User: This site on a YkgJ family cysteine cluster protein from Desulfobacterales mixes aromatic and aliphatic side chains with charges of both signs. How can a helical minibinder cover the greasy surface while satisfying the polar groups around it?

The target, possibly one domain of the protein: MDKNPEACLQRYLKTESLLHHFYTFFDYCSAVCIPKLIAASPGKPVAACCKDRYYQVYDLDHPSFDLLRRKREALYGSPADQPENSGVSPCEYHTSRGCLLKDHKSPVCLSFMCRPAIDALRDKHGIYTYDYLGFNYALEWILTGDMAEKEWNTFYESLEEMIRKISAATI

The starting binder: MTFEEALQRIEEIRQGVEDPGALARFRALVRQIWSQRGEYSKEEQVILREANEALQDAVMEAVEARQ

Reply: It starts with helix 2 against target Y137, W141 and F155, and helix 3 near target D131 and L133. All structures and binding effects here are computed rather than measured.

User: The first round is R31N. Binder R31, in helix 2, packs on target W141 and hydrogen-bonds to the backbone of D146. Is this a downgrade from the start?

Reply: Yes, a predicted downgrade, with no reliable pose. Asparagine is probably too short to make both contacts.

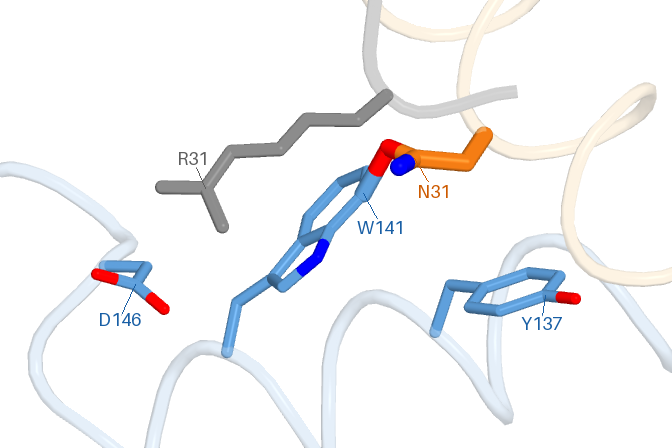
R31N near target Y137, W141 and D146, with the old side chain gray, the new one orange and target residues blue. Throughout, dashed lines are the polar contacts of just the one model drawn; a bond that most other predictions lack is treated as absent in the text.

User: Next is L23I/R31Q/R49S. Besides R31, this replaces L23, which grazes target D59, and helix 3's R49, which packs on target D131 near the like-charged R122. Is it worse at binding?

Reply: Yes, it is predicted to be worse, and its placement is uncertain. Losing R31 may contribute, but the changes are not separated.

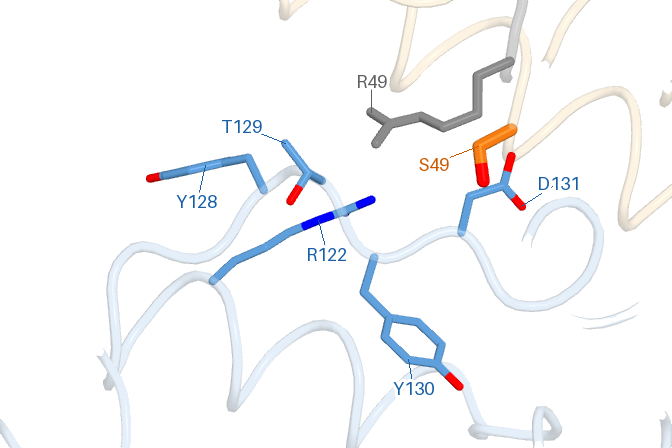
R49S beside target R122, Y128 and D131.

User: Does R31E, reversing the charge beside target W141 and D146, strengthen binding?

Reply: No, predicted binding gets weaker, without a dependable pose. Glutamate cannot donate arginine's hydrogen bond, and target D146 may repel it.

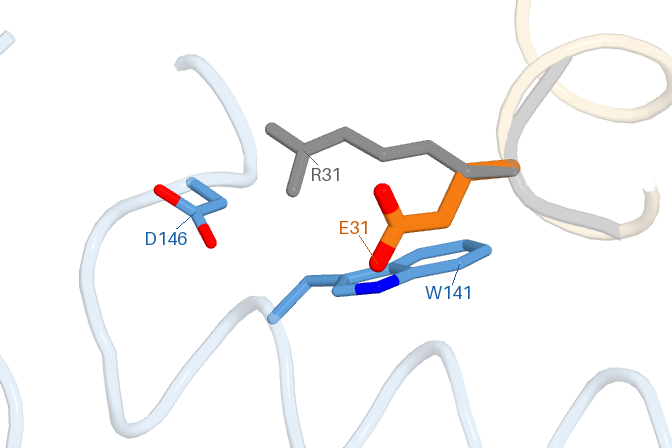
R31E overlaid on the earlier pose, with target W141 and D146.

User: V30, in helix 2, packs on target Y137. Does V30F make the binder less effective?

Reply: No, far more effective in the prediction, and it becomes the best design so far. F30 lies against target L133, G134, Y137 and W141, while binder W34 gains contact with target D131. Glycine has no side chain, so G134 likely leaves a hollow that the ring fills better than valine.

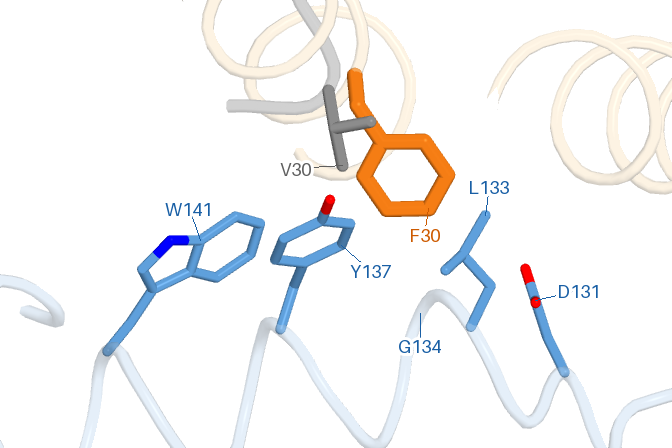
V30F among target L133, G134, Y137 and W141.

User: Building on V30F, how does F26R/F30R/M60Y look? F26 brushes target L133 and Y137, F30 covers the G134 patch, and M60 has no lasting contact.

Reply: Poor; predicted binding deteriorates sharply, and no convincing pose emerges. Putting two charges against a largely nonpolar surface is a plausible cause.

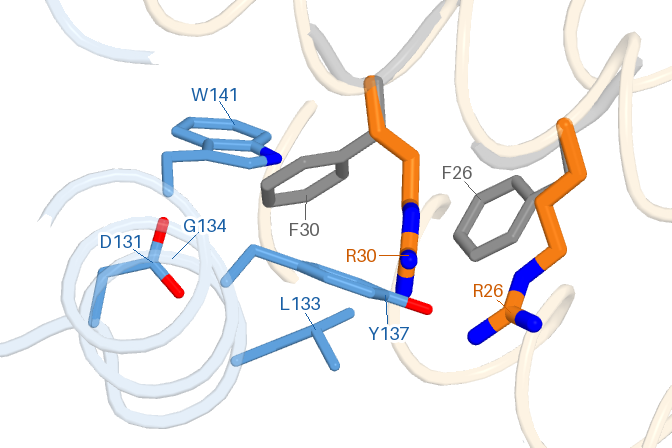
F30R and F26R overlaid on the earlier pose, near target L133, G134 and Y137.

User: Does R31I/W34T/R37V improve affinity? R31 now also forms a salt bridge with target E151, W34 packs on target D131, G134, F135, W141 and F155, and R37 skims F155.

Reply: No, predicted affinity drops steeply, with no trustworthy pose. Three smaller side chains probably leave much of helix 2's footprint uncovered.

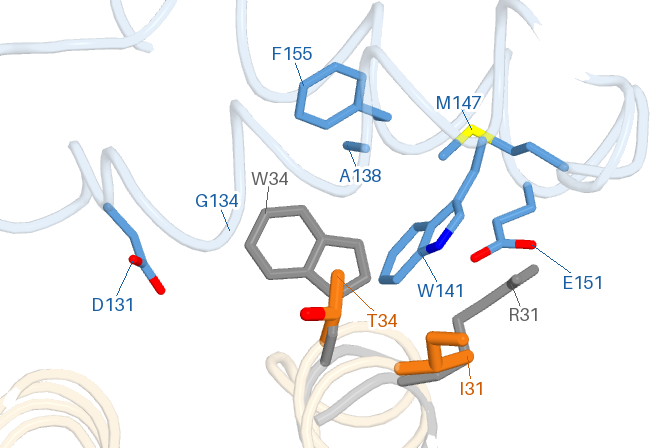
W34T and R31I overlaid on the earlier pose, with target W141, E151 and F155.

User: Is L23F/W34Y/K42E a downgrade from the best design so far? L23 has no stable contact, W34 spans target G134 to F155, and helix 3's K42 grazes target Y128.

Reply: Yes, a large predicted downgrade, with the pose unresolved. Tyrosine may not replace tryptophan's broad double ring, though the other changes could matter too.

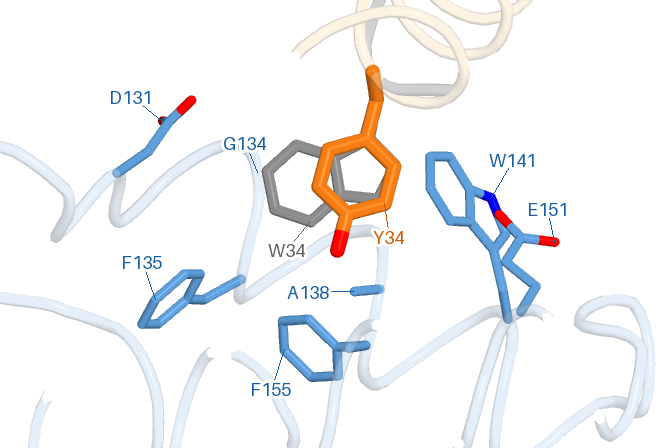
W34Y overlaid on the earlier pose, among target G134, F135, W141 and F155.

User: F30W enlarges the ring on target L133, G134, Y137 and W141. Is it worse at binding?

Reply: Yes, far worse as modelled, with no reliable placement. The space that takes phenylalanine may be too tight for tryptophan.

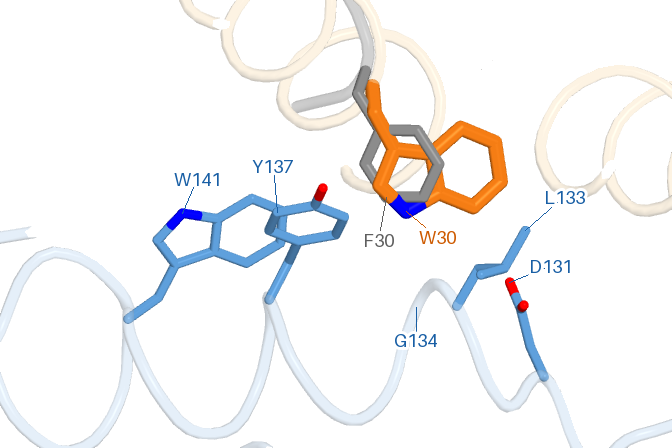
F30W beside target L133, G134, Y137 and W141.

User: F30L/R37L/Q56V replaces that ring, R37 at the edge of target F155, and helix 3's Q56, which packs on target L133 and hydrogen-bonds to Y137. Does it strengthen binding?

Reply: No, computed binding gets much weaker, and the pose is uncertain. Leucine lacks the flat ring and valine cannot make the side-chain hydrogen bond; any of the three changes could contribute.

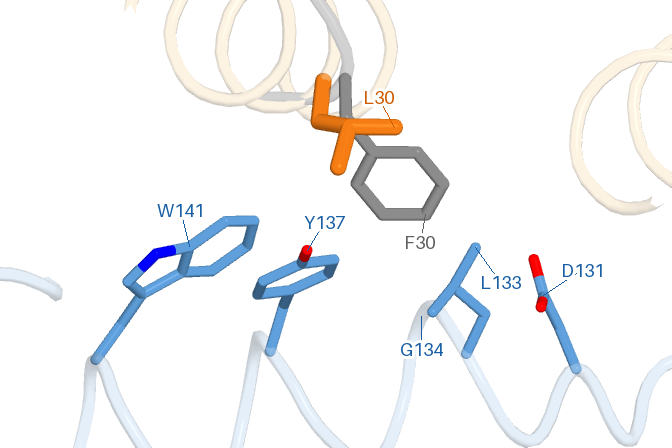
F30L overlaid on the earlier pose, near target L133, G134 and Y137.

User: R27, in helix 2, packs on target Y137 and forms a salt bridge with E140. Does R27Y make the binder less effective?

Reply: Yes, much less effective by prediction, with no settled pose. Tyrosine gives up the positive charge that probably suits this acidic rim.

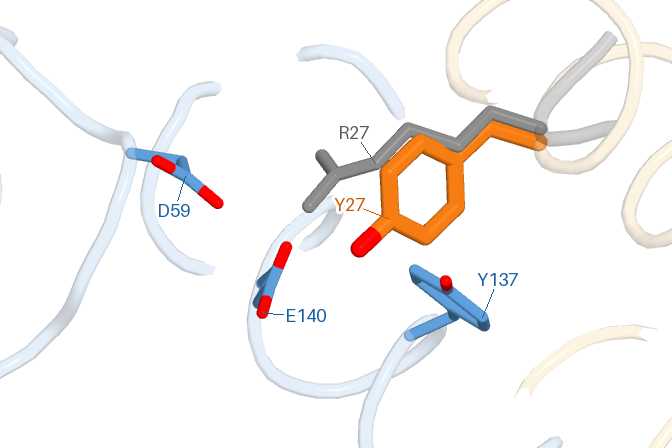
R27Y overlaid on the earlier pose, with target D59, Y137 and E140.

User: How does R31A look, trimming the side chain that reaches target W141, D146 and E151?

Reply: Poor; predicted binding deteriorates greatly, without a credible pose. As with asparagine and glutamate, the likely loss is arginine's combination of reach and positive charge.

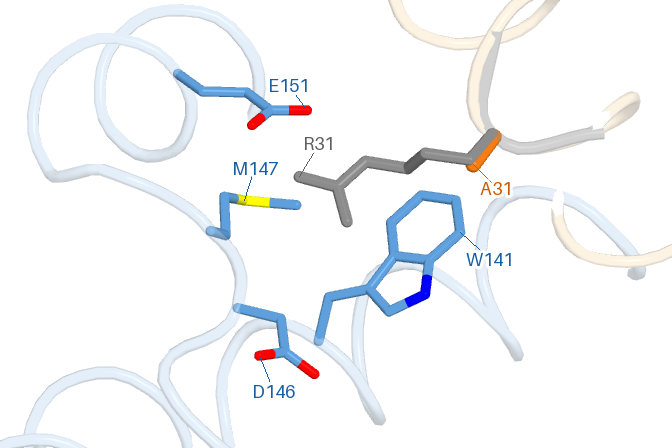
R31A overlaid on the earlier pose, with target W141, D146 and E151.

User: R37, in helix 2, only brushes target F155. Does R37L improve affinity?

Reply: No, predicted affinity drops a long way, and the pose is unreliable. That faint contact does not explain the result.

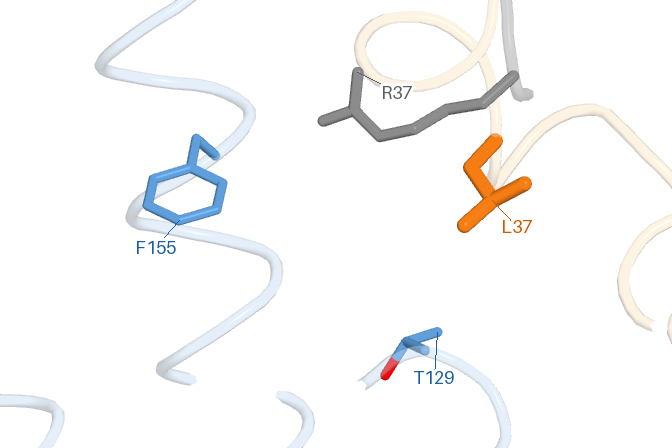
R37L near target T129 and F155.

User: Is R27K/F30A/E53N a downgrade? R27 pairs with target E140 and F30 covers the G134 patch. Helix 3's E53 pairs with target R115, packs on Y132 and sits near the like-charged D131.

Reply: Yes, a large predicted downgrade, with no dependable pose. Removing the ring is a likely contributor, though both salt bridges are also at risk.

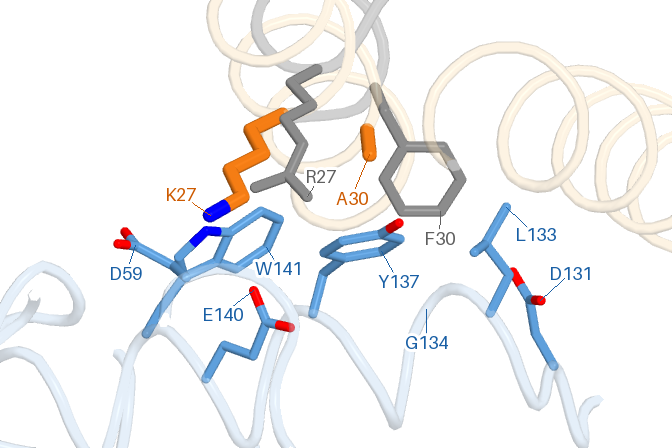
F30A and R27K near target L133, G134, Y137 and E140.

User: F26W/F30L/K42L alters F30 on its patch, F26 at the fringe of target L133 and Y137, and K42 at the fringe of target Y128. Is it worse at binding?

Reply: Yes, it is predicted to be worse, and the binder shifts. L42 packs on target Y128 and Y132, but W26 only grazes Y137, and L30 keeps L133 and Y137 while losing G134 and W141. The new packing apparently cannot offset the losses.

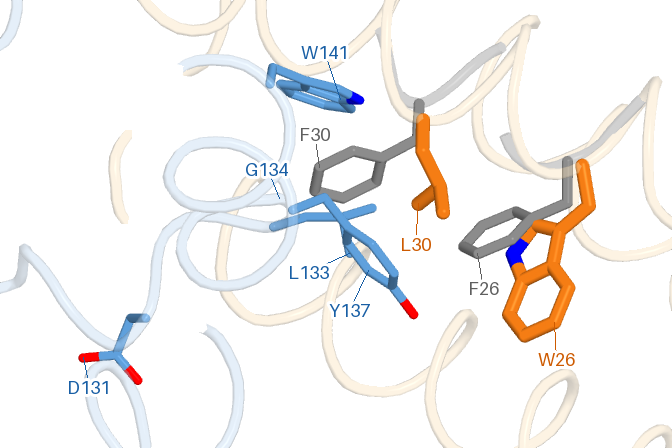
F30L and F26W beside target L133, G134, Y137 and W141.

User: Does E50P/N52D/Q56S, all in helix 3, strengthen binding? E50 skims target R115, N52 skims target L133, and Q56 contacts target L133 and Y137.

Reply: No, predicted binding gets far weaker, with no convincing placement. Proline may disrupt the helix, and serine may fall short of glutamine's partners.

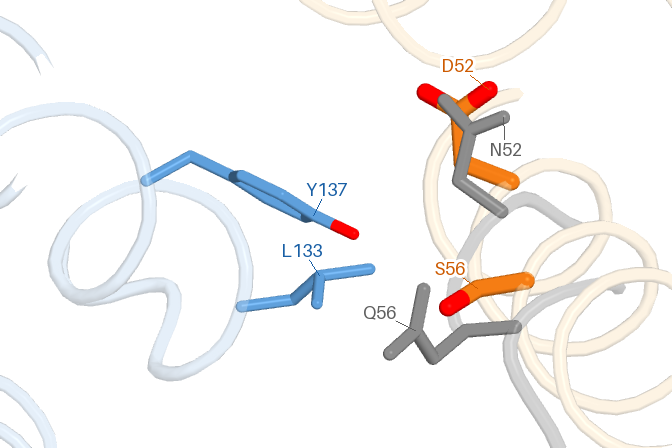
Q56S and N52D near target L133 and Y137.

User: Does R49Q/Q56H/E64L make the binder less effective? R49 packs on target D131 and hydrogen-bonds to the Y128 backbone, Q56 contacts target L133 and Y137, and E64 has no consistent partner.

Reply: No, it is predicted to be far more effective, and becomes the best design so far. Q49 keeps arginine's contacts and adds a hydrogen bond to target R122. H56 stays on target L133 and hydrogen-bonds to D59, while L64 has no lasting contact. Binder V46 now packs on target R122 and Y128, and binder E50 pairs with target R115. Removing a positive charge may let helix 3 settle against these arginines, but no change is tested alone.

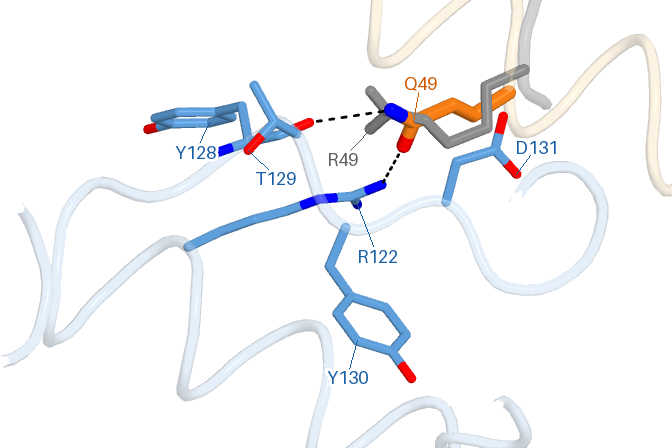
R49Q beside target R122, Y128 and D131.

User: From that design, how does R27K/R31I/Q49I look? R27 now packs on target L60 and Y137 and binds D59 by both salt bridge and backbone hydrogen bond. R31 holds target W141, D146 and E151, and Q49 contacts target R122, Y128 and D131.

Reply: Poor; predicted binding deteriorates sharply. K27 only brushes target D59 and Y137, I31 keeps just W141, and I49 packs on T129 and D131. Packing partly survives, so the lost hydrogen bonds and salt bridges probably matter.

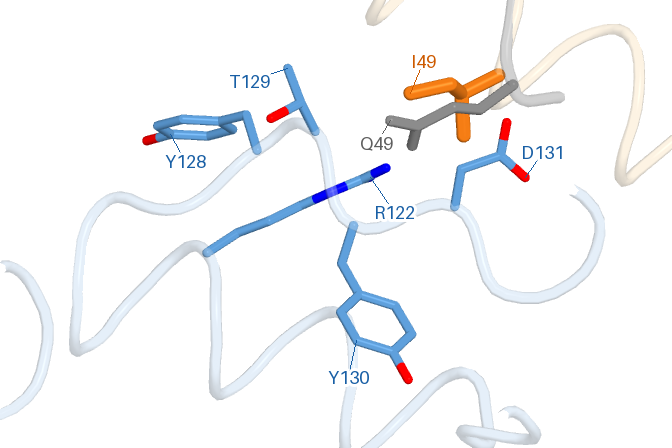
Q49I beside target R122, T129 and D131.

User: F30 now rests on target L133, G134 and Y137. Does F30Y improve affinity?

Reply: No, predicted affinity drops greatly. Y30 keeps that packing and hydrogen-bonds to target D131 and the G134 backbone, but binder W34 loses contact with D131. The new bonds may not repay the cost of burying a hydroxyl in a snug space.

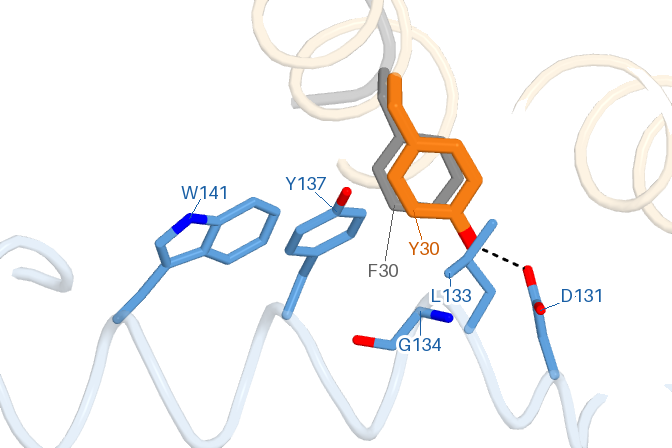
F30Y among target D131, L133, G134 and Y137.

User: F26, in helix 2, now packs on target Y137. Is F26R a downgrade?

Reply: Yes, a large predicted downgrade. R26 forms a salt bridge with target D59 and a hydrogen bond to Y137, but the ring's packing is gone and binder R27 also stops packing on Y137. The two arginines may compete for D59.

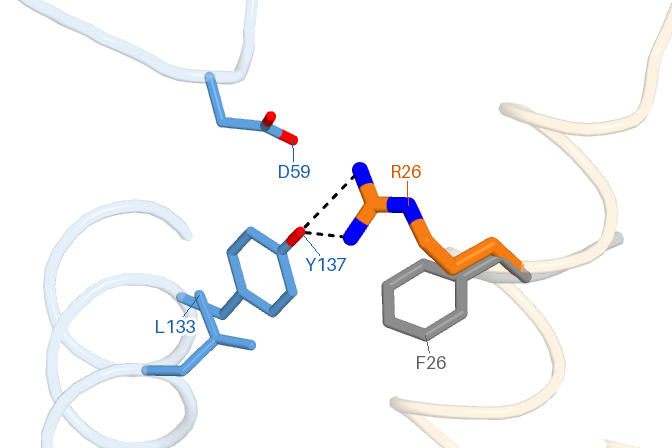
F26R near target D59, L133 and Y137.

User: Which design is best overall?

Reply: V30F/R49Q/Q56H/E64L, with a confidently modelled interface and far better predicted binding than the start.

Its sequence: MTFEEALQRIEEIRQGVEDPGALARFRALFRQIWSQRGEYSKEEQVILQEANEALHDAVMEAVLARQ

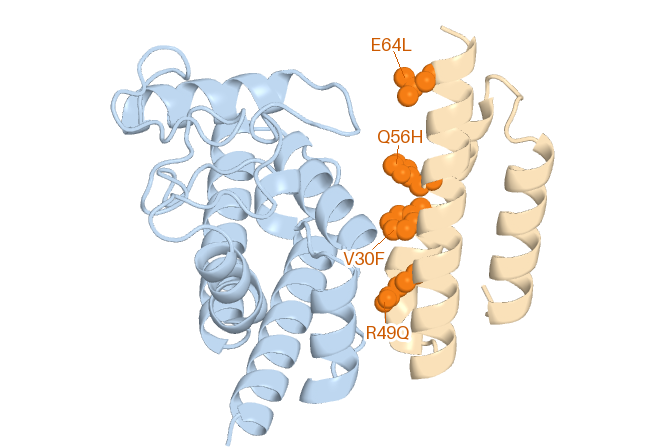
The final complex, with the target pale blue, the binder pale orange and side chains that differ from the start as orange spheres.

User: What does this target want from a binder?

Reply: On helix 2, the predictions favor an aromatic core: F26 on target Y137, F30 over target L133 and G134, and W34 against target W141 and F155, though W34 is only ever changed alongside other residues. They favor arginines around that core, R27 for target D59 and R31 for target W141, D146 and E151. R37 is also worth keeping, for unclear reasons.

On helix 3, they favor neutral, polar Q49 by target R122 and H56 by target D59, supported as a set with L64. Binder V46 packs on target Y128, and acidic E50 and E53 face target R115.

They disfavor a larger, smaller or more polar side chain at binder position 30, replacing those arginines, and trading aromatic packing for extra polar bonds.